# Designing a minibinder against an LTD domain-containing protein

The target is an LTD domain-containing protein from a Flavobacteriales bacterium, and the sequence used here may be just one domain of it.

Target sequence: MNKLYTLTLCIFSVIAFSSCEKCSTCTTTSEDPETFGTVITDEVCGSGRDYDDQIEIYNTANWDCVEND

Starting binder, 93 residues: DIIIILIIILIKLFIKKFRAERRAKKIEKKIKKFEEYIKEIEKNGGGGPEAEKQIKKAEKQLEFYKYLYYYLKRKIKEYEIKMIIIIIILLLN

A model of the two together, with the target as the first chain:
Amino acid sequence: MNKLYTLTLCIFSVIAFSSCEKCSTCTTTSEDPETFGTVITDEVCGSGRDYDDQIEIYNTANWDCVEND
Amino acid sequence: DIIIILIIILIKLFIKKFRAERRAKKIEKKIKKFEEYIKEIEKNGGGGPEAEKQIKKAEKQLEFYKYLYYYLKRKIKEYEIKMIIIIIILLLN
């Protein structure tokens, strides 16, 4: 029985599954009636397509997104 | 060993879920405020080119917040499913 091999595969799979997220900081000038003209920021995190989809949503709405290192 | 690692991952998922829920709640408030704002403009004077421009801007912003809200609700569900799977694995061990 290879319990160590099984444990290693489980750890690797879970770590790979839950890591590798990127983050960006997106900023814009607020168009909300209450805060018009102020700078607002939002942090966008995700992986793969989920990250790309979020960034596209913000870019389409004219947010300025800068990828965190 | 494996139990400790699974607990760490569970805590990370809980934090991600909590953050997504706070974001979704803030965005829901903005959605409601924009919907009320548009309704108020339409009632008070919504026939001029300036009012039409304000409504169009607000509707575009509302669409952005709605897409983002729906995305966050989907992510929250994904985190919940992952947490349930890990809890089941913990209970089986």

The site spans a hydrophobic helix near the target's N-terminus, acidic loops around E21 and E31 to E34, and a helical region from D50 to A61, with W63 just beyond. The binder lies against it with two helices. All structures and effects on binding described here are computed, not measured. Each step mutates the best design so far and is compared with it.

## The aromatic contacts and the acidic loops

Step 1. If I2→M + Y37→F + Y65→F is introduced, the predicted verdict for binding is no real change. Binder M2 loses contact with target L7, while binder F37 still rests on target P33. Without its hydroxyl, binder position 65 gives up a hydrogen bond to target D32 and lies against target W63 in a shifted pose. Gains and losses may cancel, and the starting design stays.

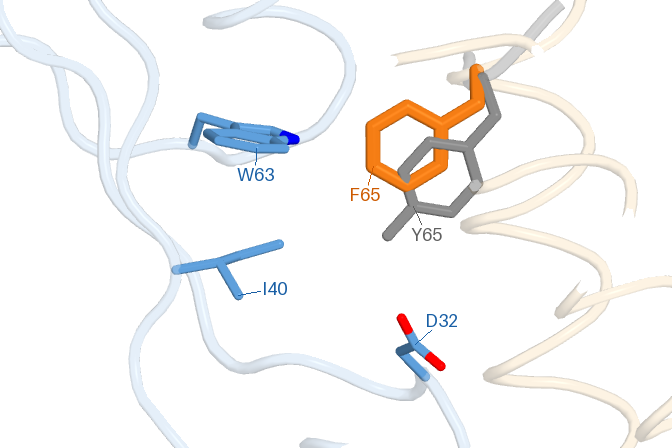
Y65→F near target D32, I40 and W63, with the old side chain in gray, the new one in orange and target residues in blue. Throughout, dashed lines are the polar contacts of just the one model drawn; some don't hold up in repeat predictions, and the text doesn't count them.

Step 2. The F64→Y variant, modelled with the target, is seemingly a weaker binder. Binder F64 sits among target I57, Y58, A61 and W63, but tyrosine yields no reliable pose. This largely nonpolar patch may have no room or partner for a hydroxyl. Phenylalanine stays.

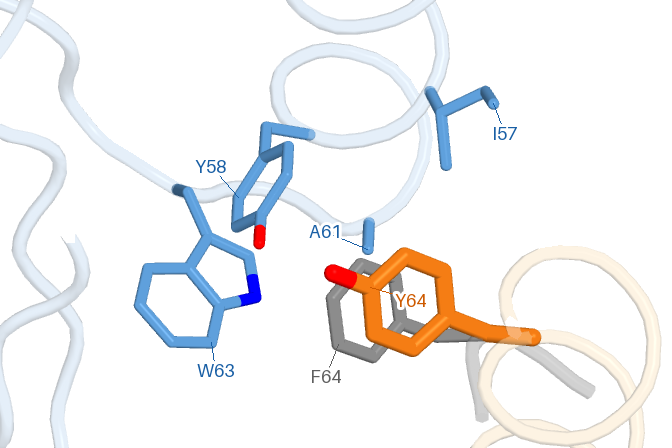
F64→Y beside target I57, Y58, A61 and W63.

Step 3. When K16→R + F34→L is applied, binding is predicted to strengthen. Binder R16 keeps the salt bridge to target E21 but drops the hydrogen bond to the backbone of target S18. The smaller binder L34 touches target P33 and no longer D32. As the pose shifts, binder R19 also pairs with target E21, and binder Q61 reaches target E31 and D32. This better engagement of the acidic loops may explain the gain, though neither mutation can be credited alone. Both are carried forward.

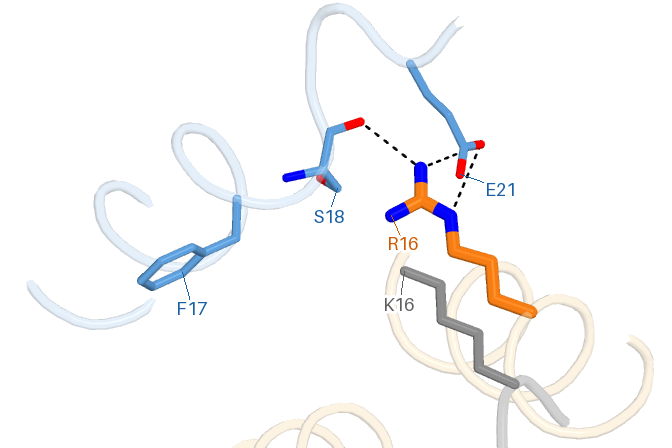
K16→R near target F17, S18 and E21.

Step 4. Introduced into this binder, K57→Y is a predicted improvement. The lysine, on the second helix, has no stable partner, whereas the tyrosine lies against target E31 and F36. Its broad ring plausibly covers surface that a flexible lysine leaves open. The pose also adjusts, bringing binder I4 and I8 onto the target's N-terminal helix. The mutation is kept.

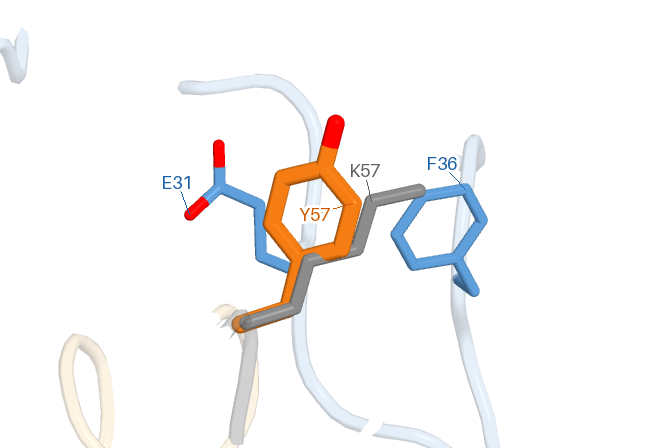
K57→Y with target E31 and F36, the old binder superimposed on the new pose.

## The middle of the binder's second helix

Step 5. With I8→L + F64→L, the predicted verdict is severe impairment. Binder L8, on the first helix, holds target C10 but loses V14. Binder L64 reaches target Y58 and W63 but no longer I57 or A61, suggesting that leucine underfills the space the ring occupies. The shifted pose also puts binder E50 near the like-charged target E34. The pair is discarded.

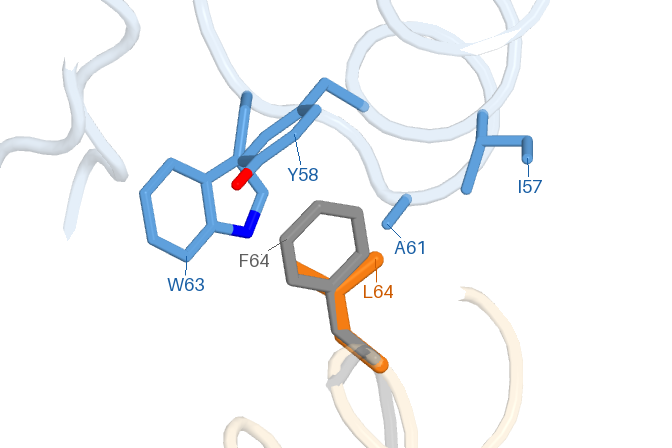
F64→L among target I57, Y58, A61 and W63, the old binder superimposed on the new pose.

Step 6. The modelled I8→L + Q61→I + Y65→G variant appears to be a much weaker binder. Binder L8 this time keeps target V14 and loses C10. Binder I61 only grazes target E31 and D32, and binder G65 has no side chain to offer, so the hydrogen bonds from both positions to target D32 vanish. That loss is a likely cause, and glycine may also destabilize the helix. None of these mutations is kept.

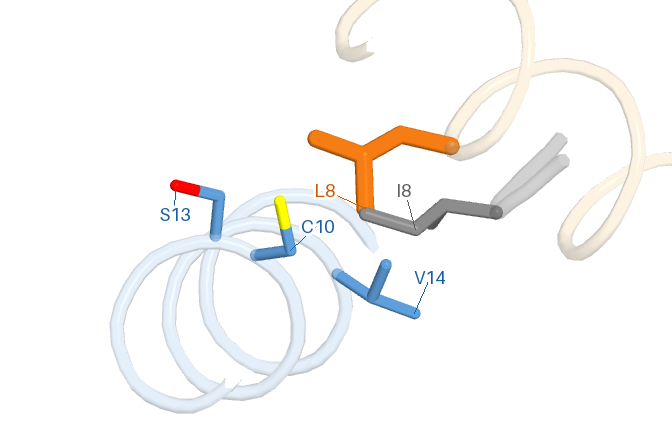
I8→L near target C10, S13 and V14.

Step 7. When Q61→H + F64→I is applied, binding is expected to weaken sharply. The mutations replace the binder glutamine that bonds to target D32 and the ring beside target Y58 and W63. No dependable pose emerges, so new contacts cannot be read and the blame cannot be divided. Both are rejected.

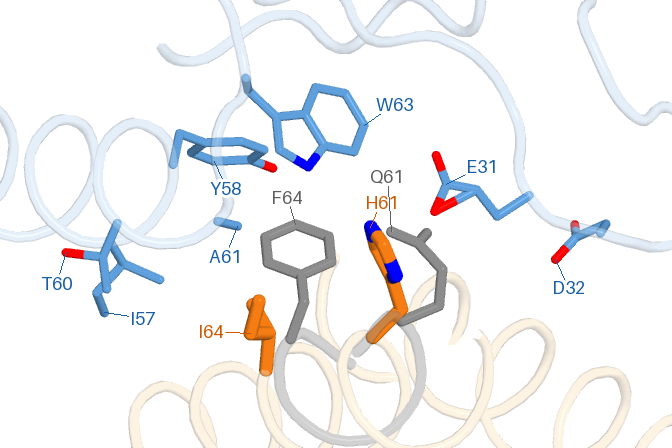
F64→I + Q61→H with target E31, D32, I57, Y58, T60, A61 and W63.

Step 8. In this binder, D1→H + Y57→F + Y79→L is a predicted setback. Binder position 1 has no steady contact before or after. Binder F57 loses the tyrosine's hold on target E31 and F36, and binder L79 cannot make the hydrogen bond that Y79 gives target D50. Either lost tyrosine could matter, and the step 4 design remains the best so far.

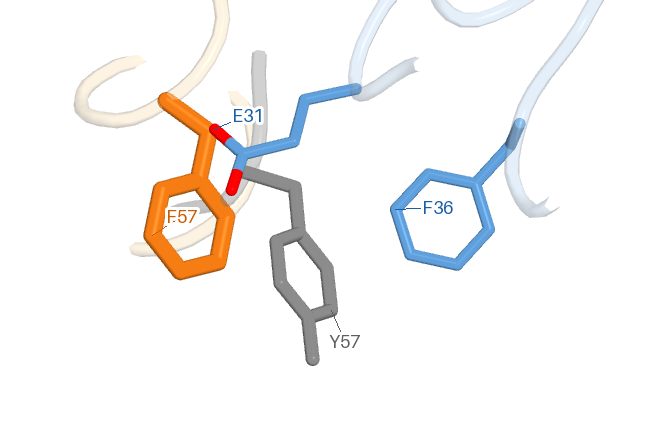
Y57→F near target E31 and F36.

## Around target D50, D32 and the N-terminal helix

Step 9. If Y71→F is introduced alone, predicted binding is essentially unchanged. The binder ring loses its hydrogen bond to the backbone of target D50 but lies against target D50, D53, Q54 and I57. The hydroxyl therefore seems dispensable as long as the ring covers this surface. With no clear gain, the mutation is not adopted here.

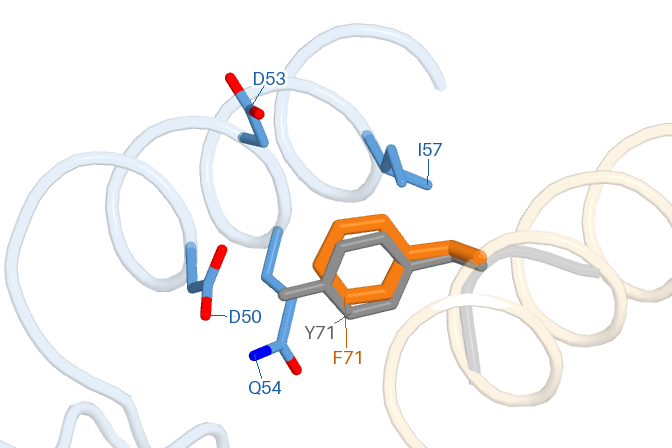
Y71→F against target D50, D53, Q54 and I57, the old binder superimposed on the new pose.

Step 10. Modelled in the complex, the Q61→E variant looks like a weaker binder. Glutamate has nearly the shape of glutamine, and binder E61 still touches target E31, even bonding to its backbone. However, it brings a negative charge beside that acidic residue, and the hydrogen bonds from binder positions 61 and 65 to target D32 are lost. The loop probably suits a neutral amide better, and glutamine stays.

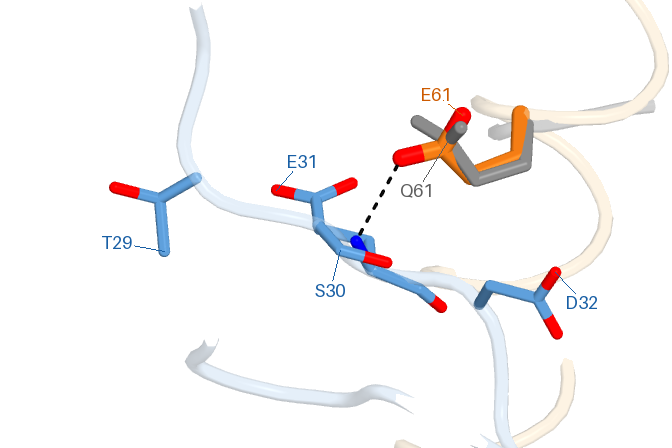
Q61→E beside target T29, S30, E31 and D32.

Step 11. When I4→M + I5→M + Y71→F is applied, predicted binding should persist much as before. Binder M4 leaves target C10, binder M5 finds target V14, and binder F71 sits as in step 9. In the shifted pose, binder I2 and I9 meet the target's N-terminal helix while binder I8 leaves it, so these hydrophobic contacts seem interchangeable. Nothing is carried forward.

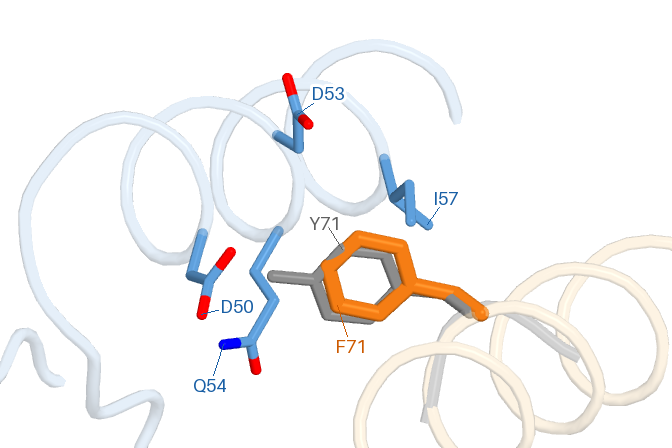
Y71→F with target D50, D53, Q54 and I57, the old binder superimposed on the new pose.

Step 12. Introduced together, I15→R + Y71→F + K75→L improves predicted binding. Binder position 15 has no steady partner as either residue, and binder F71 covers the same surface as before. Binder L75 trades a salt bridge with target D50 for nonpolar contact with it. The pose moves, forming salt bridges from binder R16 to target E21 and binder K30 to target D32, although binder E78 comes close to the like-charged target D50. Since Y71→F alone is neutral, the gain presumably involves one or both of the other mutations. All three enter the best design so far.

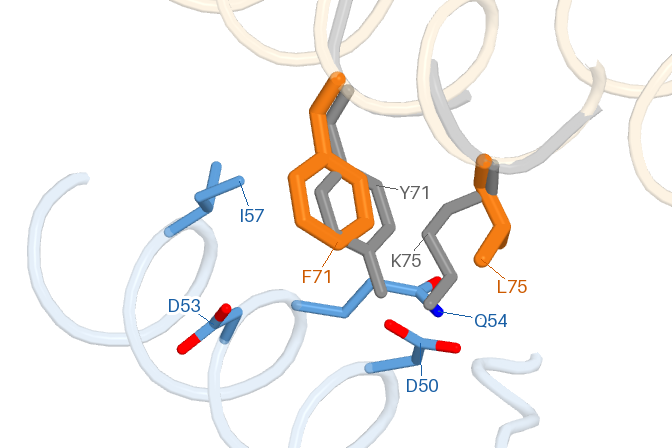
Y71→F + K75→L near target D50, D53, Q54 and I57, the old binder superimposed on the new pose.

Step 13. For Y67→F + I86→E, the predicted verdict is no appreciable change. Binder position 67 rests on target I57 with or without its hydroxyl. Near the end of the second helix, binder E86 exchanges contact with target F17 for a hydrogen bond to target S13, apparently an even trade. The pair is not kept.

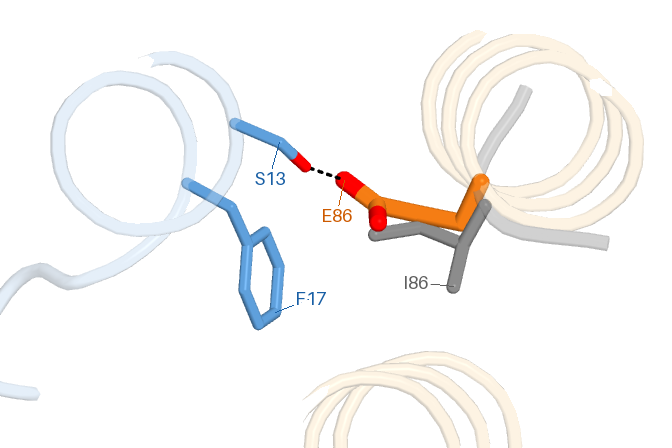
I86→E near target S13 and F17.

## The binder's basic residues and their surroundings

Step 14. The R19→E + K33→R + K82→A variant is modelled as a weaker binder. Binder R19 pairs with target E21 and touches C45, and glutamate in its place does neither. Binder R33 preserves the salt bridge to target E34, while binder A82 no longer reaches target F17. Reversing a charge opposite an acidic residue is a plausible cause, though it is not tested alone. The set is discarded.

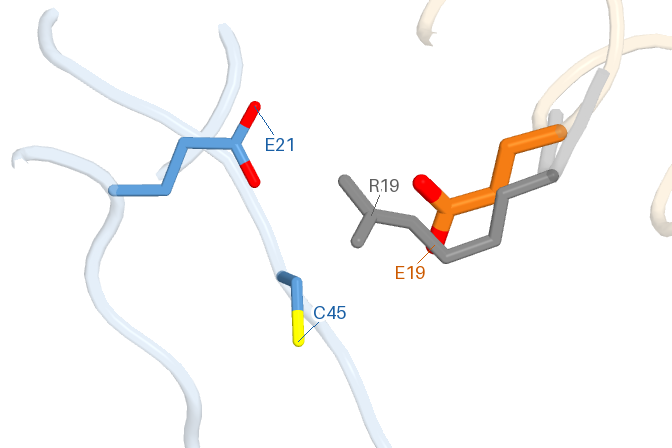
R19→E near target E21 and C45.

Step 15. When I5→M is applied, binding is expected to stay about the same. Binder I5 only brushes target V14, and the longer methionine settles against it. A little more hydrophobic contact at this end of the first helix seems to count for little, so isoleucine remains.

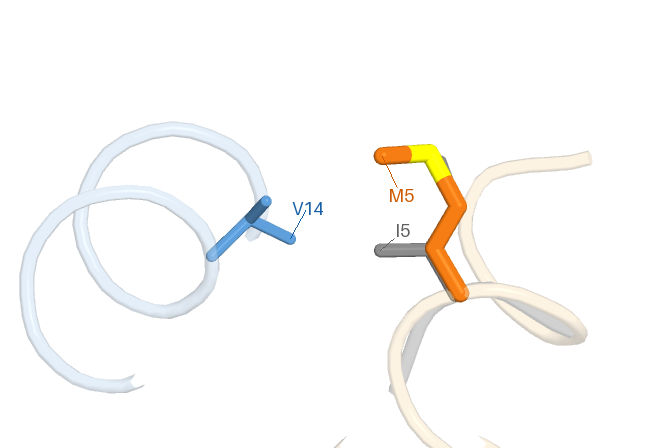
I5→M beside target V14.

Step 16. Introduced into this binder, R19→H + K30→N + Q61→K is a large predicted setback. Binder H19 and N30 lose the salt bridges to target E21 and D32, respectively. Binder K61 forms its own with target D32 but gives up contact with E31. Binder K33, L34 and Y37 also come away from target E34 and P33. The new charge pair apparently cannot make up for this wider loss, and the variant is dropped.

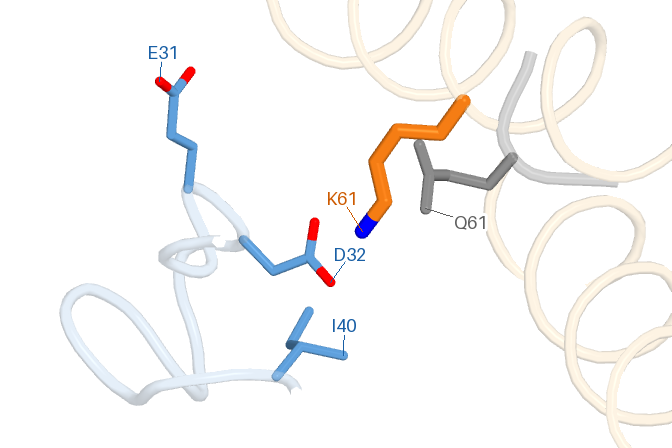
Q61→K near target E31, D32 and I40.

Step 17. If F64→M + K82→L is introduced, the prediction is a severe impairment of binding. Binder M64 still touches target I57, Y58, A61 and W63, while binder L82 loses target F17. The pose shifts, parting binder K30 from target D32 and binder L34 and Y37 from target P33. The contacts at binder position 64 do not explain the drop, although a flexible chain may seat the helix less well than a flat ring. Neither mutation is kept.

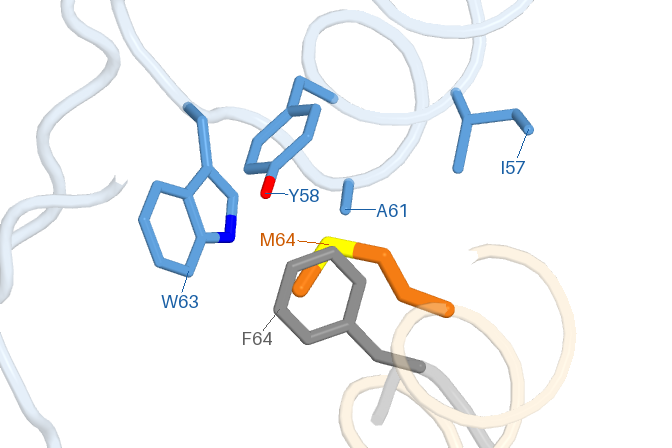
F64→M among target I57, Y58, A61 and W63.

Step 18. In the modelled complex, the I7→K + Q54→Y + E78→K variant is seemingly a stronger binder. Binder positions 7 and 54 make no steady target contact before or after. At binder position 78, a glutamate close to target D50 becomes a lysine that forms a salt bridge with it. Turning repulsion into attraction is the most evident explanation, though no variant isolates it. All three are kept.

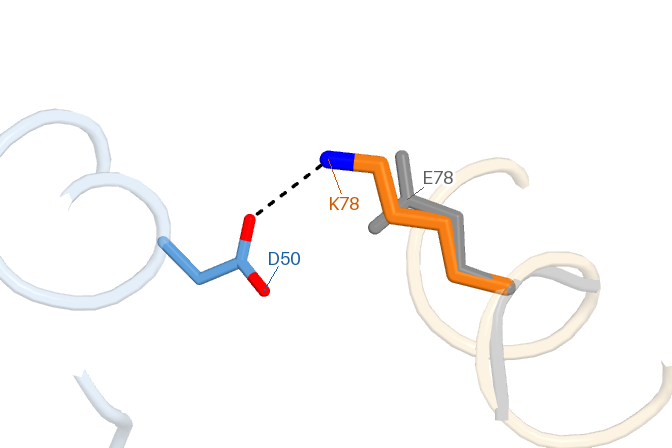
E78→K beside target D50.

## What the target wants from a binder

The best design overall comes from step 18 and is predicted to bind far better than the start, with a confidently modelled interface. It carries I7→K + I15→R + K16→R + F34→L + Q54→Y + K57→Y + Y71→F + K75→L + E78→K.

Final binder: DIIIILKIILIKLFRRKFRAERRAKKIEKKIKKLEEYIKEIEKNGGGGPEAEKYIKYAEKQLEFYKYLYYFLKRLIKKYEIKMIIIIIILLLN

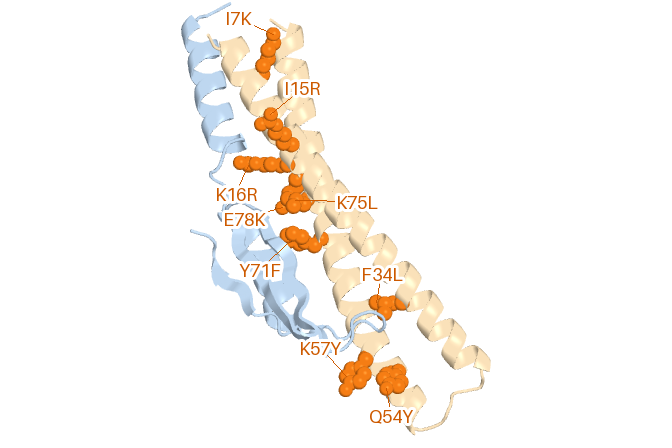
The final complex, with the target in pale blue, the binder in pale orange and side chains that differ from the start as orange spheres.

The predictions favor phenylalanine at binder position 64, set against target I57, Y58, A61 and W63. Every variant replacing it fares worse, although only tyrosine is tried alone. They also favor tyrosine at binder 57, over target E31 and F36, and a neutral glutamine at binder 61, which joins binder Y65 in hydrogen bonding to target D32. Binder L34 and Y37 cover target P33. At binder 71 either phenylalanine or tyrosine serves, and the favored design has leucine nearby at 75.

Around these contacts, the predictions favor positive side chains facing the target's acidic residues: binder R16 and R19 at target E21, binder K30 at target D32, binder K33 at target E34, binder K60 at target E31 and binder K78 at target D50. Hydrophobic contacts with the target's N-terminal helix appear more interchangeable.

The changes to avoid, by these predictions, are replacing the binder's ring at 64, placing acidic residues opposite the target's acidic loops, and stripping away the binder's hydrogen bonds and salt bridges to target D32 and E21.